# Mutating an antibody Fv against a DUF2845 domain protein

The target was a DUF2845 domain-containing protein from Pseudomonadaceae.

Target sequence: MQLTRNAVTLLVTAVLAVINTSAYASMRCSNGIISEGDSTLVVLDKCGEPASSQTIPPVIGANGLPQNNSVTIENWVYGPDNGASRYLKFIDGKLVKIETRR

Starting Fv, numbered sequentially along each chain: VH: EVQLVESGGGLVQPGGSLRLSCAASGFTFSGYRMNWVRQAPGKGLEWVGQIRSKGNGYTTHYAESVKGRFTISRDDSKNSLYLQMNSLKTEDTAVYYCARLGLSERFGAYWGQGTTVTVSS VL: DIVMTQTPLSLSVTPGQPASISCKSSQSLESEFFNPRLNWVLQKPGQSPQRLIYEVSNRDSGVPDRFSGSGSGTDFTLKISRVEAEDVGVYYCMQYLRGYTFGQGTKLEIK

Structure prediction before any mutation:
Amino acid sequence: MQLTRNAVTLLVTAVLAVINTSAYASMRCSNGIISEGDSTLVVLDKCGEPASSQTIPPVIGANGLPQNNSVTIENWVYGPDNGASRYLKFIDGKLVKIETRR
Amino acid sequence: EVQLVESGGGLVQPGGSLRLSCAASGFTFSGYRMNWVRQAPGKGLEWVGQIRSKGNGYTTHYAESVKGRFTISRDDSKNSLYLQMNSLKTEDTAVYYCARLGLSERFGAYWGQGTTVTVSS
Amino acid sequence: DIVMTQTPLSLSVTPGQPASISCKSSQSLESEFFNPRLNWVLQKPGQSPQRLIYEVSNRDSGVPDRFSGSGSGTDFTLKISRVEAEDVGVYYCMQYLRGYTFGQGTKLEIK
Repeated sequence: MQLTRNAVTLLVTAVLAVINTSAYASMRCSNGIISEGDSTLVVLDKCGEPASSQTIPPVIGANGLPQNNSVTIENWVYGPDNGASRYLKFIDGKLVKIETRR
Repeated sequence: EVQLVESGGGLVQPGGSLRLSCAASGFTFSGYRMNWVRQAPGKGLEWVGQIRSKGNGYTTHYAESVKGRFTISRDDSKNSLYLQMNSLKTEDTAVYYCARLGLSERFGAYWGQGTTVTVSS
Repeated sequence: DIVMTQTPLSLSVTPGQPASISCKSSQSLESEFFNPRLNWVLQKPGQSPQRLIYEVSNRDSGVPDRFSGSGSGTDFTLKISRVEAEDVGVYYCMQYLRGYTFGQGTKLEIK
């Protein structure tokens, strides 16, 4: 028996990485597959206009400009399809999260 | 600059047919759902129907008053939206607008100038 | 179907005075994660409609700050703090929670 804690840790990490990338990294739309990192324009092209959207603008500082490290957040919702809806989160126009809710 | 330009309106007798067109420019037409909205003389706005984008499966939805008589279609290669109107009635007399109705700041609202359809004997 | 009812249907206002338009929906327009699904649209005489306010209270670009929207649930209000001559036209509320429905419109005139 040659499995060490390091070997088990590497196997578990590899399995979790594969599961995470296949479960939460992409979404199929009628005109293609979108993935984390895609722009709002790519998502619009492949998935079309969402059923609803919300934009949360950056926090504005005293000088009338966005505070350091403040970002624009967009939440887009697709569906429901077969009882499930997809919630997409964008930070500064870049897709960072895809969540399925029933 | 987003532009929507309707055409094809005119005078038609009850029971007749007419096809309206809307030419779009200044945005990625293929990514947006598109709407027809009408306004009878001296009356308010009435939503007629919508066609969704290719990414949303090209599904269509209609107001009950036109269901079964009107058909919305689109040709993304020509940036064009269409309204086929059959079995026209006098109450279909209106200005017909092509529109992106807009859900939020990100998905802005834009309207064409309208085309007039008159249904009368 | 969600029915939108506006009051009043006609409003005559002295320049510089406030105006208020009510819009009531037959069903709640609330959403779990987003602002209520209600926009305000203005059609000036001889022009196509244009959006003024989206998601209850957010002014579109170029809309003066004398326009404000408020409300929740089934009850929504558009206010103009000081009416100007350029504000004449017909104001519609529009719901987009389930399909799309316009109110009857409120005609604003200067007296």

All structures and binding outcomes described here were predicted by computation, and none came from an experiment.

## 1. Heavy-chain Gly55Thr

Heavy-chain Gly55Thr, in CDR-H2, ranked worse than the starting design and was dropped. The glycine had lightly brushed target Ser30, Asn31 and Lys46 to Gly48. The mutant could not be placed reliably, so its contacts were unknown. The loop may have needed glycine's small size or backbone freedom.

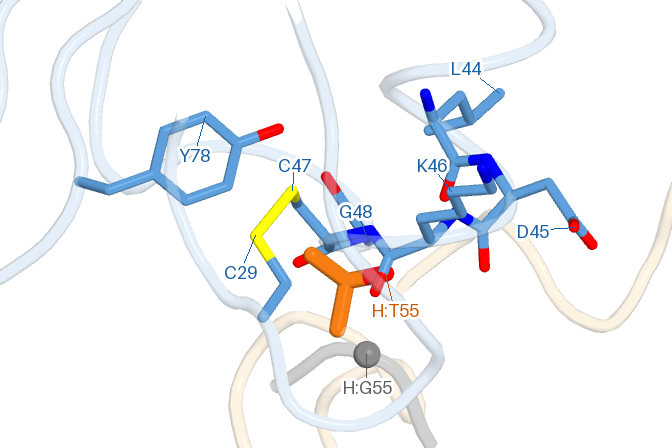
Heavy-chain Gly55Thr laid onto the earlier pose, with the old residue gray, the new one orange, and target residues including Lys46, Cys47 and Gly48 blue. In every panel, a dashed line is a polar contact in that particular model; only those that persist from model to model count as bonds in the text.

## 2. Heavy-chain Ser104Phe

Predicted affinity decreased sharply with heavy-chain Ser104Phe, in CDR-H3, so the starting sequence remained the working design. The serine had hydrogen-bonded to target Ser53. No trustworthy complex emerged for the mutant, but a phenyl ring could not supply that bond and may have been too bulky.

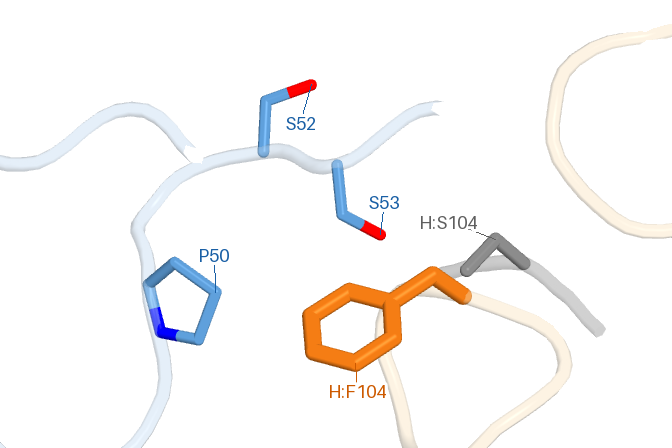
Heavy-chain Ser104Phe beside target Pro50, Ser52 and Ser53.

## 3. Heavy-chain Gly31Val and Lys54Arg, light-chain Glu32Met

Heavy-chain Gly31Val and Lys54Arg with light-chain Glu32Met ranked better and became the working design. In CDR-H1, Val31 kept the backbone hydrogen bond to target Glu49 and added hydrophobic contact with target Leu44, which also exchanged heavy-chain Tyr32 for Phe107 as a partner. In CDR-H2, Arg54 still lay against target Asn31, and its longer side chain formed a salt bridge with target Asp45. In CDR-L1, Met32 reached target Arg101, whereas the glutamate had no stable partner. Any of these could have contributed.

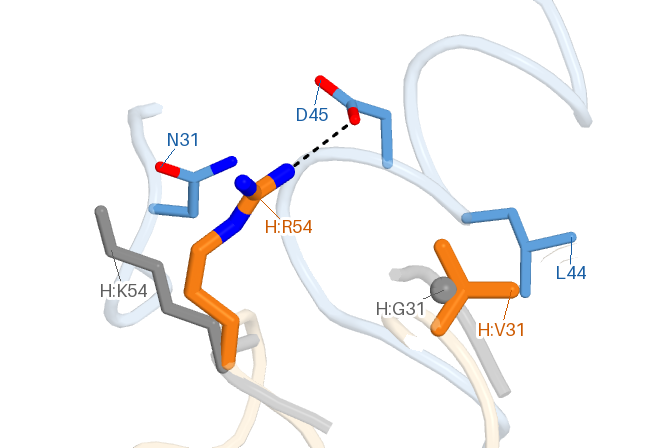
Heavy-chain Gly31Val and Lys54Arg with target Asn31, Leu44 and Asp45.

## 4. Heavy-chain Ser53Leu and Asn56Thr, light-chain Met32Glu

Combining heavy-chain Ser53Leu and Asn56Thr with light-chain Met32Glu left predicted affinity about level, and the working design stood. In CDR-H2, Leu53 settled against target Gly48, which serine had only grazed, while Thr56 lost asparagine's hydrogen bond to the target Cys47 backbone. Light-chain Glu32 gave up target Arg101, and heavy-chain Leu103 gained target Pro50 and Ser52. Gains and losses plausibly cancelled.

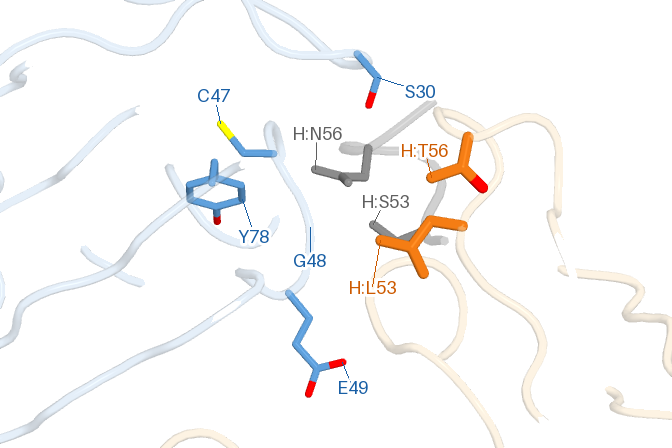
Heavy-chain Ser53Leu and Asn56Thr near target Ser30, Cys47, Gly48 and Glu49.

## 5. Heavy-chain Arg106His and Phe107Leu, light-chain Phe33Leu

The mutant carrying heavy-chain Arg106His and Phe107Leu plus light-chain Phe33Leu ranked about the same and was not adopted. In CDR-H3, His106 replaced a salt bridge to target Glu74 with a hydrogen bond and lost target Thr40. Heavy-chain Phe107 had spanned target Leu44, Glu49, Pro50, Ser53 and Trp76, of which leucine kept only Leu44. Light-chain residue 33 moved from target Tyr87 and Arg101 to Ser52 and Val77. New contacts from light-chain Glu55 to target Gln54 and Thr55 may have offset the losses.

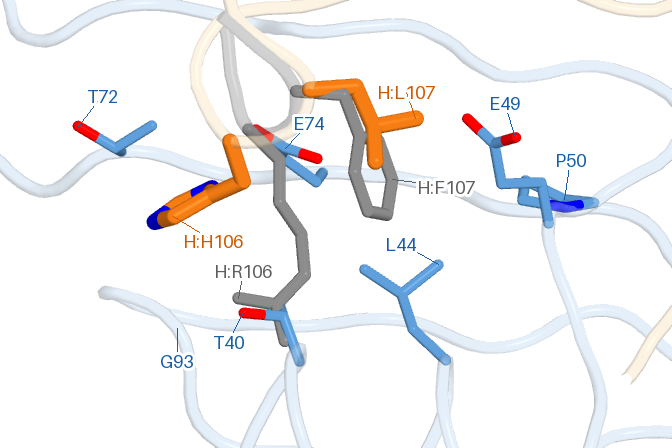
Heavy-chain Arg106His and Phe107Leu near target Thr40, Leu44 and Glu74, with the old binder laid onto the new pose.

## 6. Heavy-chain Ser53Thr

On its own, heavy-chain Ser53Thr ranked far worse and was discarded. Serine had skimmed target Cys47, Gly48 and Glu49, and threonine skimmed only Gly48, a difference too small to explain the result. Because the larger leucine had been tolerated in mutant 4, branching next to the backbone seemed a likelier cause than size.

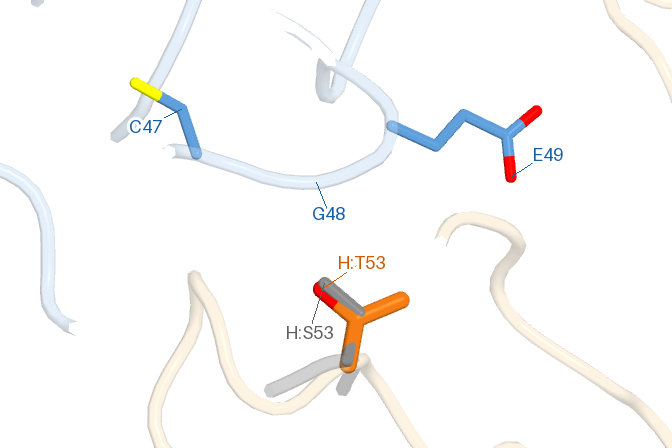
Heavy-chain Ser53Thr beside target Cys47, Gly48 and Glu49.

## 7. Heavy-chain Arg33Asn

Predicted affinity increased greatly with heavy-chain Arg33Asn, in CDR-H1, and the mutation joined the working design. Arginine had lain across target Glu49 and Ala51 and bonded to the Glu49 backbone. Asparagine kept only the hydrogen bond from its own backbone to Glu49, while heavy-chain Leu103 gained contact with target Ala51. The shorter side chain perhaps relieved crowding and let CDR-H3 sit more closely.

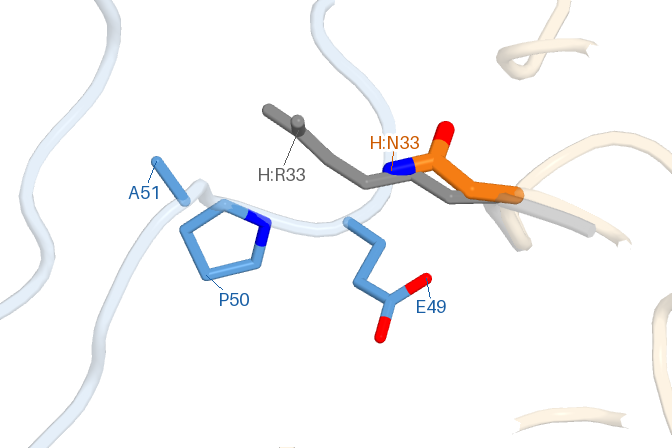
Heavy-chain Arg33Asn with target Glu49, Pro50 and Ala51.

## 8. Heavy-chain Ser53Met and Ser104Gln, light-chain Phe33Glu

Heavy-chain Ser53Met and Ser104Gln with light-chain Phe33Glu ranked far worse and were set aside. Previously, heavy-chain Ser53 had grazed target Cys47 to Glu49, heavy-chain Ser104 had bonded to target Ser53, and light-chain Phe33 had rested on target Ser52, Val77 and Tyr87. A charge facing that partly hydrophobic patch may have been costly, but the mutant's binding geometry was too uncertain to tell.

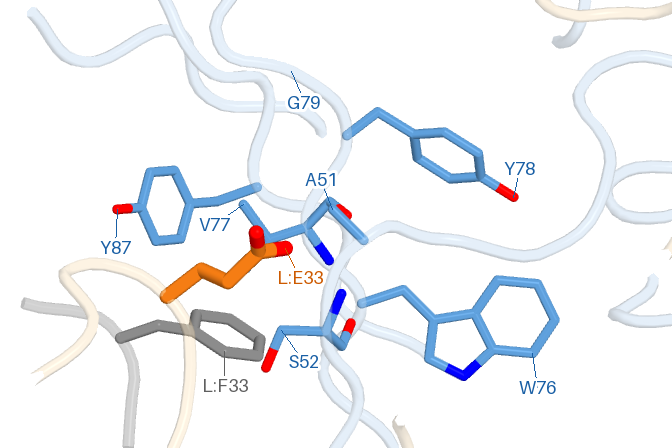
Light-chain Phe33Glu laid onto the earlier pose, near target Ser52, Val77 and Tyr87.

## 9. Heavy-chain Gly57Tyr, Leu103Phe and Phe107Tyr

With heavy-chain Gly57Tyr, Leu103Phe and Phe107Tyr, predicted affinity decreased, and none was kept. Heavy-chain Leu103 had covered target Pro50 to Ser52, but Phe103 took over the patch formerly held by Phe107. Heavy-chain Tyr107 retained target Leu44 and Trp76 and bonded to Thr40. In CDR-H2, Tyr57 leaned on target Ser30, but the backbone bonds to it from heavy-chain residues 55 and 57 disappeared, as did that between heavy-chain Val31 and target Glu49. The added aromatic contact apparently did not repay those losses.

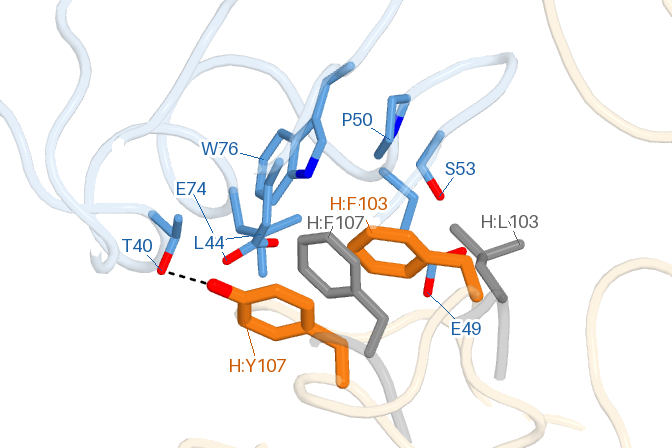
Heavy-chain Leu103Phe and Phe107Tyr near target Thr40, Leu44, Pro50 and Trp76, with the old binder laid onto the new pose.

## 10. Heavy-chain Arg54Lys and Phe107Leu, light-chain Phe33Gly

Heavy-chain Arg54Lys and Phe107Leu, together with light-chain Phe33Gly, ranked far worse, leaving the working design unchanged. Lysine kept target Asn31 but lost the salt bridge to Asp45, and leucine fell short of target Ser53 and Trp76. Glycine vacated the patch at target Ser52, Val77 and Tyr87. Several CDR-H2 hydrogen bonds also vanished. Since Phe107Leu had been tolerated in mutant 5, the other mutations were plausible culprits, though the background differed.

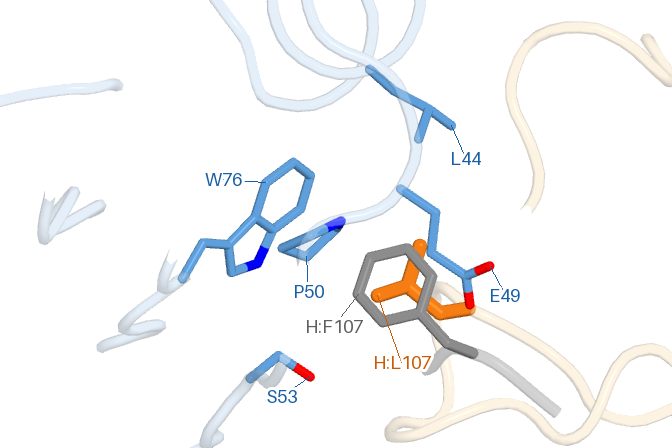
Heavy-chain Phe107Leu with target Leu44, Glu49, Pro50, Ser53 and Trp76.

## 11. Heavy-chain Arg106Lys and Phe107Ile, light-chain Arg37Pro

Heavy-chain Arg106Lys and Phe107Ile plus light-chain Arg37Pro brought a large decrease in predicted affinity and were rejected. Lysine preserved the salt bridge to target Glu74 but lost Thr40 and Trp76. Isoleucine retained only target Glu49 from the ring's broad footprint. Proline removed arginine's hydrogen bond to the target Ala51 backbone and may also have distorted CDR-L1. Their separate costs could not be distinguished.

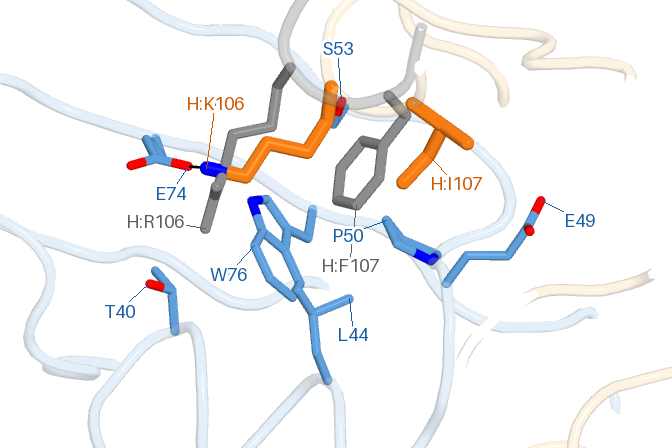
Heavy-chain Arg106Lys and Phe107Ile near target Thr40, Glu49, Glu74 and Trp76.

## 12. Heavy-chain Arg54Ala, light-chain Phe33Gln

Pairing heavy-chain Arg54Ala with light-chain Phe33Gln ranked far worse, and neither was carried forward. Alanine, short and uncharged, lost the salt bridge to target Asp45 and scarcely reached Asn31. Glutamine left target Ser52, Val77 and Tyr87 for Arg101. As in mutant 10, a charge pair and an aromatic contact went together, so either could have mattered.

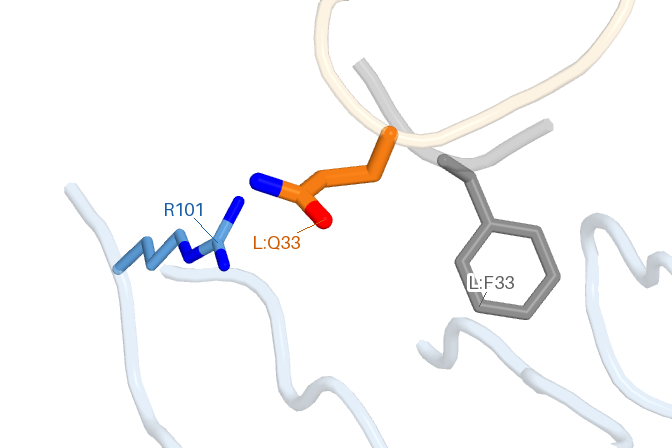
Light-chain Phe33Gln beside target Arg101, with the old binder laid onto the new pose.

## 13. Heavy-chain Ser53Thr, light-chain Phe33Glu

When heavy-chain Ser53Thr accompanied light-chain Phe33Glu, predicted affinity decreased steeply, and the working design stayed. Glutamate traded the ring's contacts for a salt bridge with target Arg101. Threonine grazed the same residues as serine, yet CDR-H2 lost hydrogen bonds to target Ser30 and Cys47. Ser53Thr had already ranked far worse alone, so glutamate's share was unclear, but the new salt bridge did not rescue the pair.

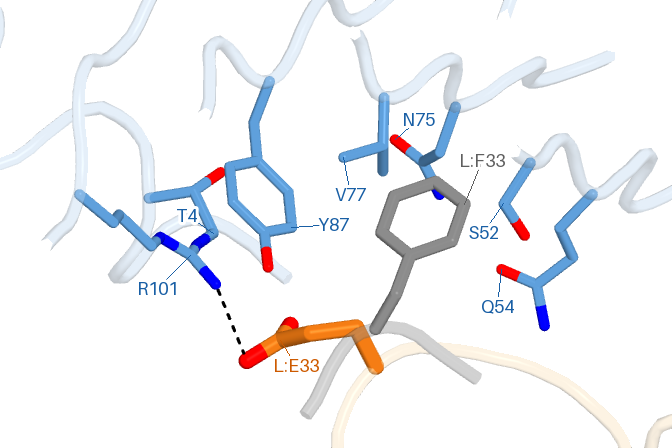
Light-chain Phe33Glu with target Ser52, Val77, Tyr87 and Arg101.

## 14. Heavy-chain Leu103Ala and Phe107Tyr, light-chain Glu55Asp

Heavy-chain Leu103Ala and Phe107Tyr with light-chain Glu55Asp ranked worse and were not retained. Alanine made only glancing contact where leucine had covered target Pro50 to Ser52. Tyrosine kept target Leu44, Glu49 and Pro50 but lost Ser53 and Trp76. In CDR-L2, the shorter aspartate lost a faint contact with target Ser52 and Ser53. Thinner hydrophobic packing by CDR-H3 was a reasonable explanation.

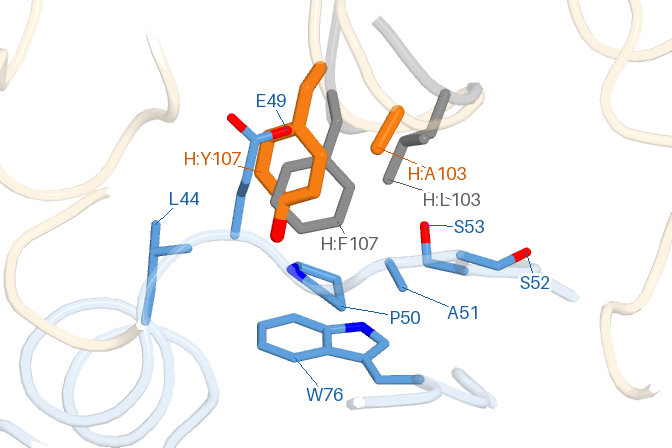
Heavy-chain Leu103Ala and Phe107Tyr near target Leu44, Pro50, Ala51 and Trp76.

## 15. Heavy-chain Leu103Ile, light-chain Met32Glu

Heavy-chain Leu103Ile and light-chain Met32Glu increased predicted affinity, and both entered the working design. Isoleucine covered target Pro50, Ala51 and Ser52 just as leucine had. Methionine had by now only brushed target Tyr87, and the restored glutamate had no lasting partner. Heavy-chain Asn33 gained a side-chain hydrogen bond to target Glu49. A subtly closer fit may have helped, though neither mutation could be credited alone.

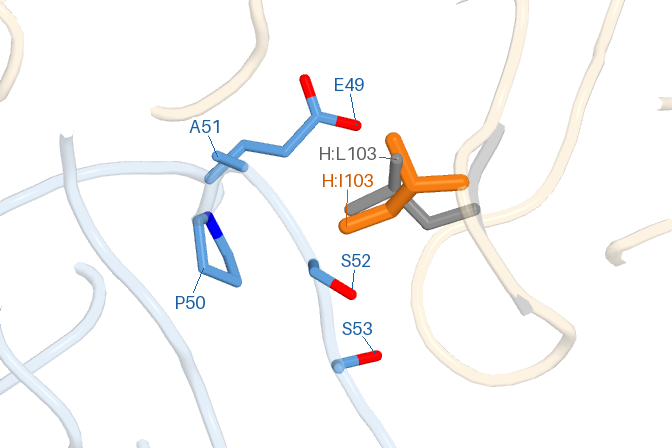
Heavy-chain Leu103Ile beside target Glu49 through Ser53.

## 16. Heavy-chain Arg106Tyr

Predicted affinity was essentially unchanged by heavy-chain Arg106Tyr, so arginine stayed. It had formed a hydrogen bond with target Thr40 and a salt bridge with target Glu74, whereas tyrosine made no persistent contact. Those polar interactions seemingly added little, perhaps because forming them required stripping water from charged groups.

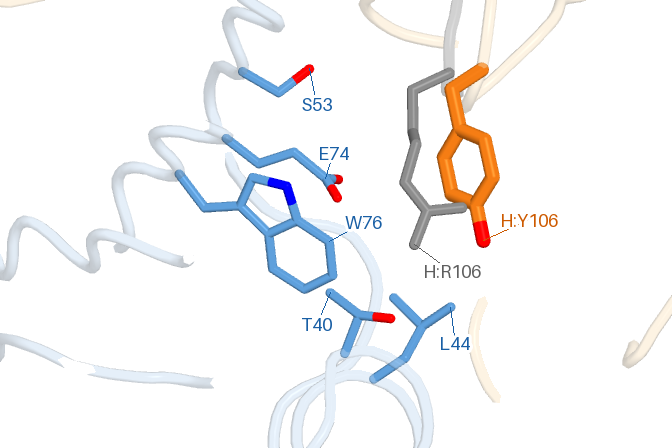
Heavy-chain Arg106Tyr with target Thr40, Glu74 and Trp76.

## 17. Heavy-chain Ile103Val, light-chain Phe33Pro

Heavy-chain Ile103Val with light-chain Phe33Pro ranked about level with the working design and did not replace it. Valine held target Ala51 and Ser52 but lost Pro50, while proline held target Tyr87 but lost Arg101. Heavy-chain Asn33 lost its side-chain bond to target Glu49. New packing by heavy-chain Ser104 and Arg106, against target Ser53 and Trp76 respectively, may have compensated.

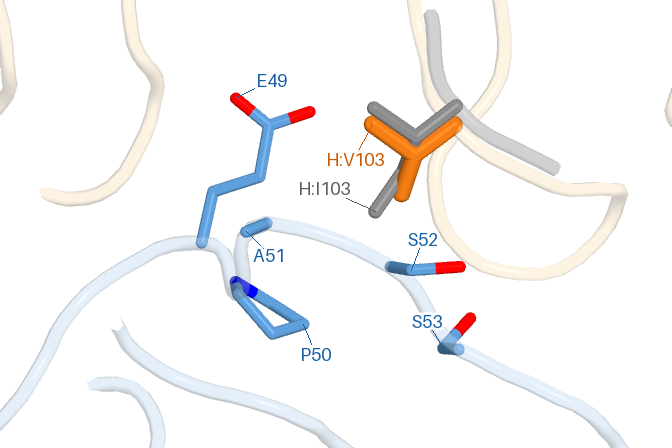
Heavy-chain Ile103Val beside target Pro50, Ala51 and Ser52.

## The final design and what the predictions favored

Mutant 15 was the best overall and ranked far better than the start, with a confidently predicted interface. It carried heavy-chain Gly31Val, Arg33Asn, Lys54Arg and Leu103Ile, and its light chain had returned to the starting sequence.

Final sequence: VH: EVQLVESGGGLVQPGGSLRLSCAASGFTFSVYNMNWVRQAPGKGLEWVGQIRSRGNGYTTHYAESVKGRFTISRDDSKNSLYLQMNSLKTEDTAVYYCARLGISERFGAYWGQGTTVTVSS VL: DIVMTQTPLSLSVTPGQPASISCKSSQSLESEFFNPRLNWVLQKPGQSPQRLIYEVSNRDSGVPDRFSGSGSGTDFTLKISRVEAEDVGVYYCMQYLRGYTFGQGTKLEIK

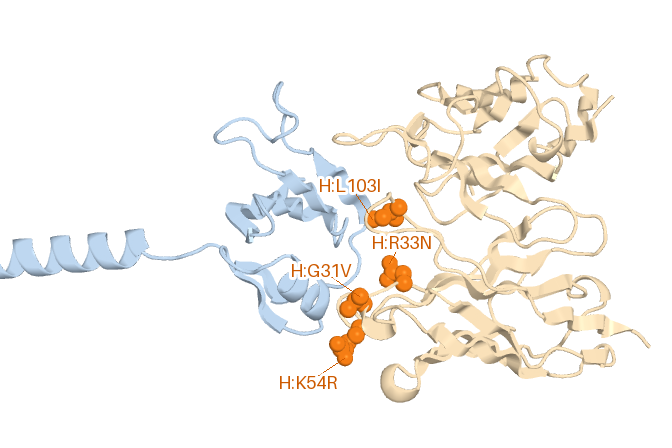
The whole final complex, with the target pale blue, the binder pale orange, and side chains that differ from the start as orange spheres.

The predictions favored a binder that followed the target from Cys47 to Ser53 with hydrogen bonds and close hydrophobic packing. The clearest single preference was asparagine over arginine at heavy-chain 33, facing target Glu49. Combined mutations pointed, less directly, to valine at heavy-chain 31 against target Leu44, arginine at heavy-chain 54 for target Asp45, and a medium aliphatic residue at heavy-chain 103 over target Pro50 to Ser52.

At heavy-chain 107, phenylalanine gave the broadest coverage, bridging target Leu44 and Trp76. Light-chain 33, near target Val77 and Tyr87, accepted phenylalanine, leucine or proline. Light-chain Phe34 lay across the target strands around Gln54 and Asn75, and light-chain Arg37 bonded to the target Ala51 backbone. The salt bridge from heavy-chain 106 appeared dispensable.

The predictions also favored keeping heavy-chain Gly55 and Gly57, whose backbones bonded to target Ser30, and a small polar serine at heavy-chain 104. They disfavored threonine at heavy-chain 53 or 55, phenylalanine at heavy-chain 104, and combinations that put glycine, glutamine or glutamate at light-chain 33.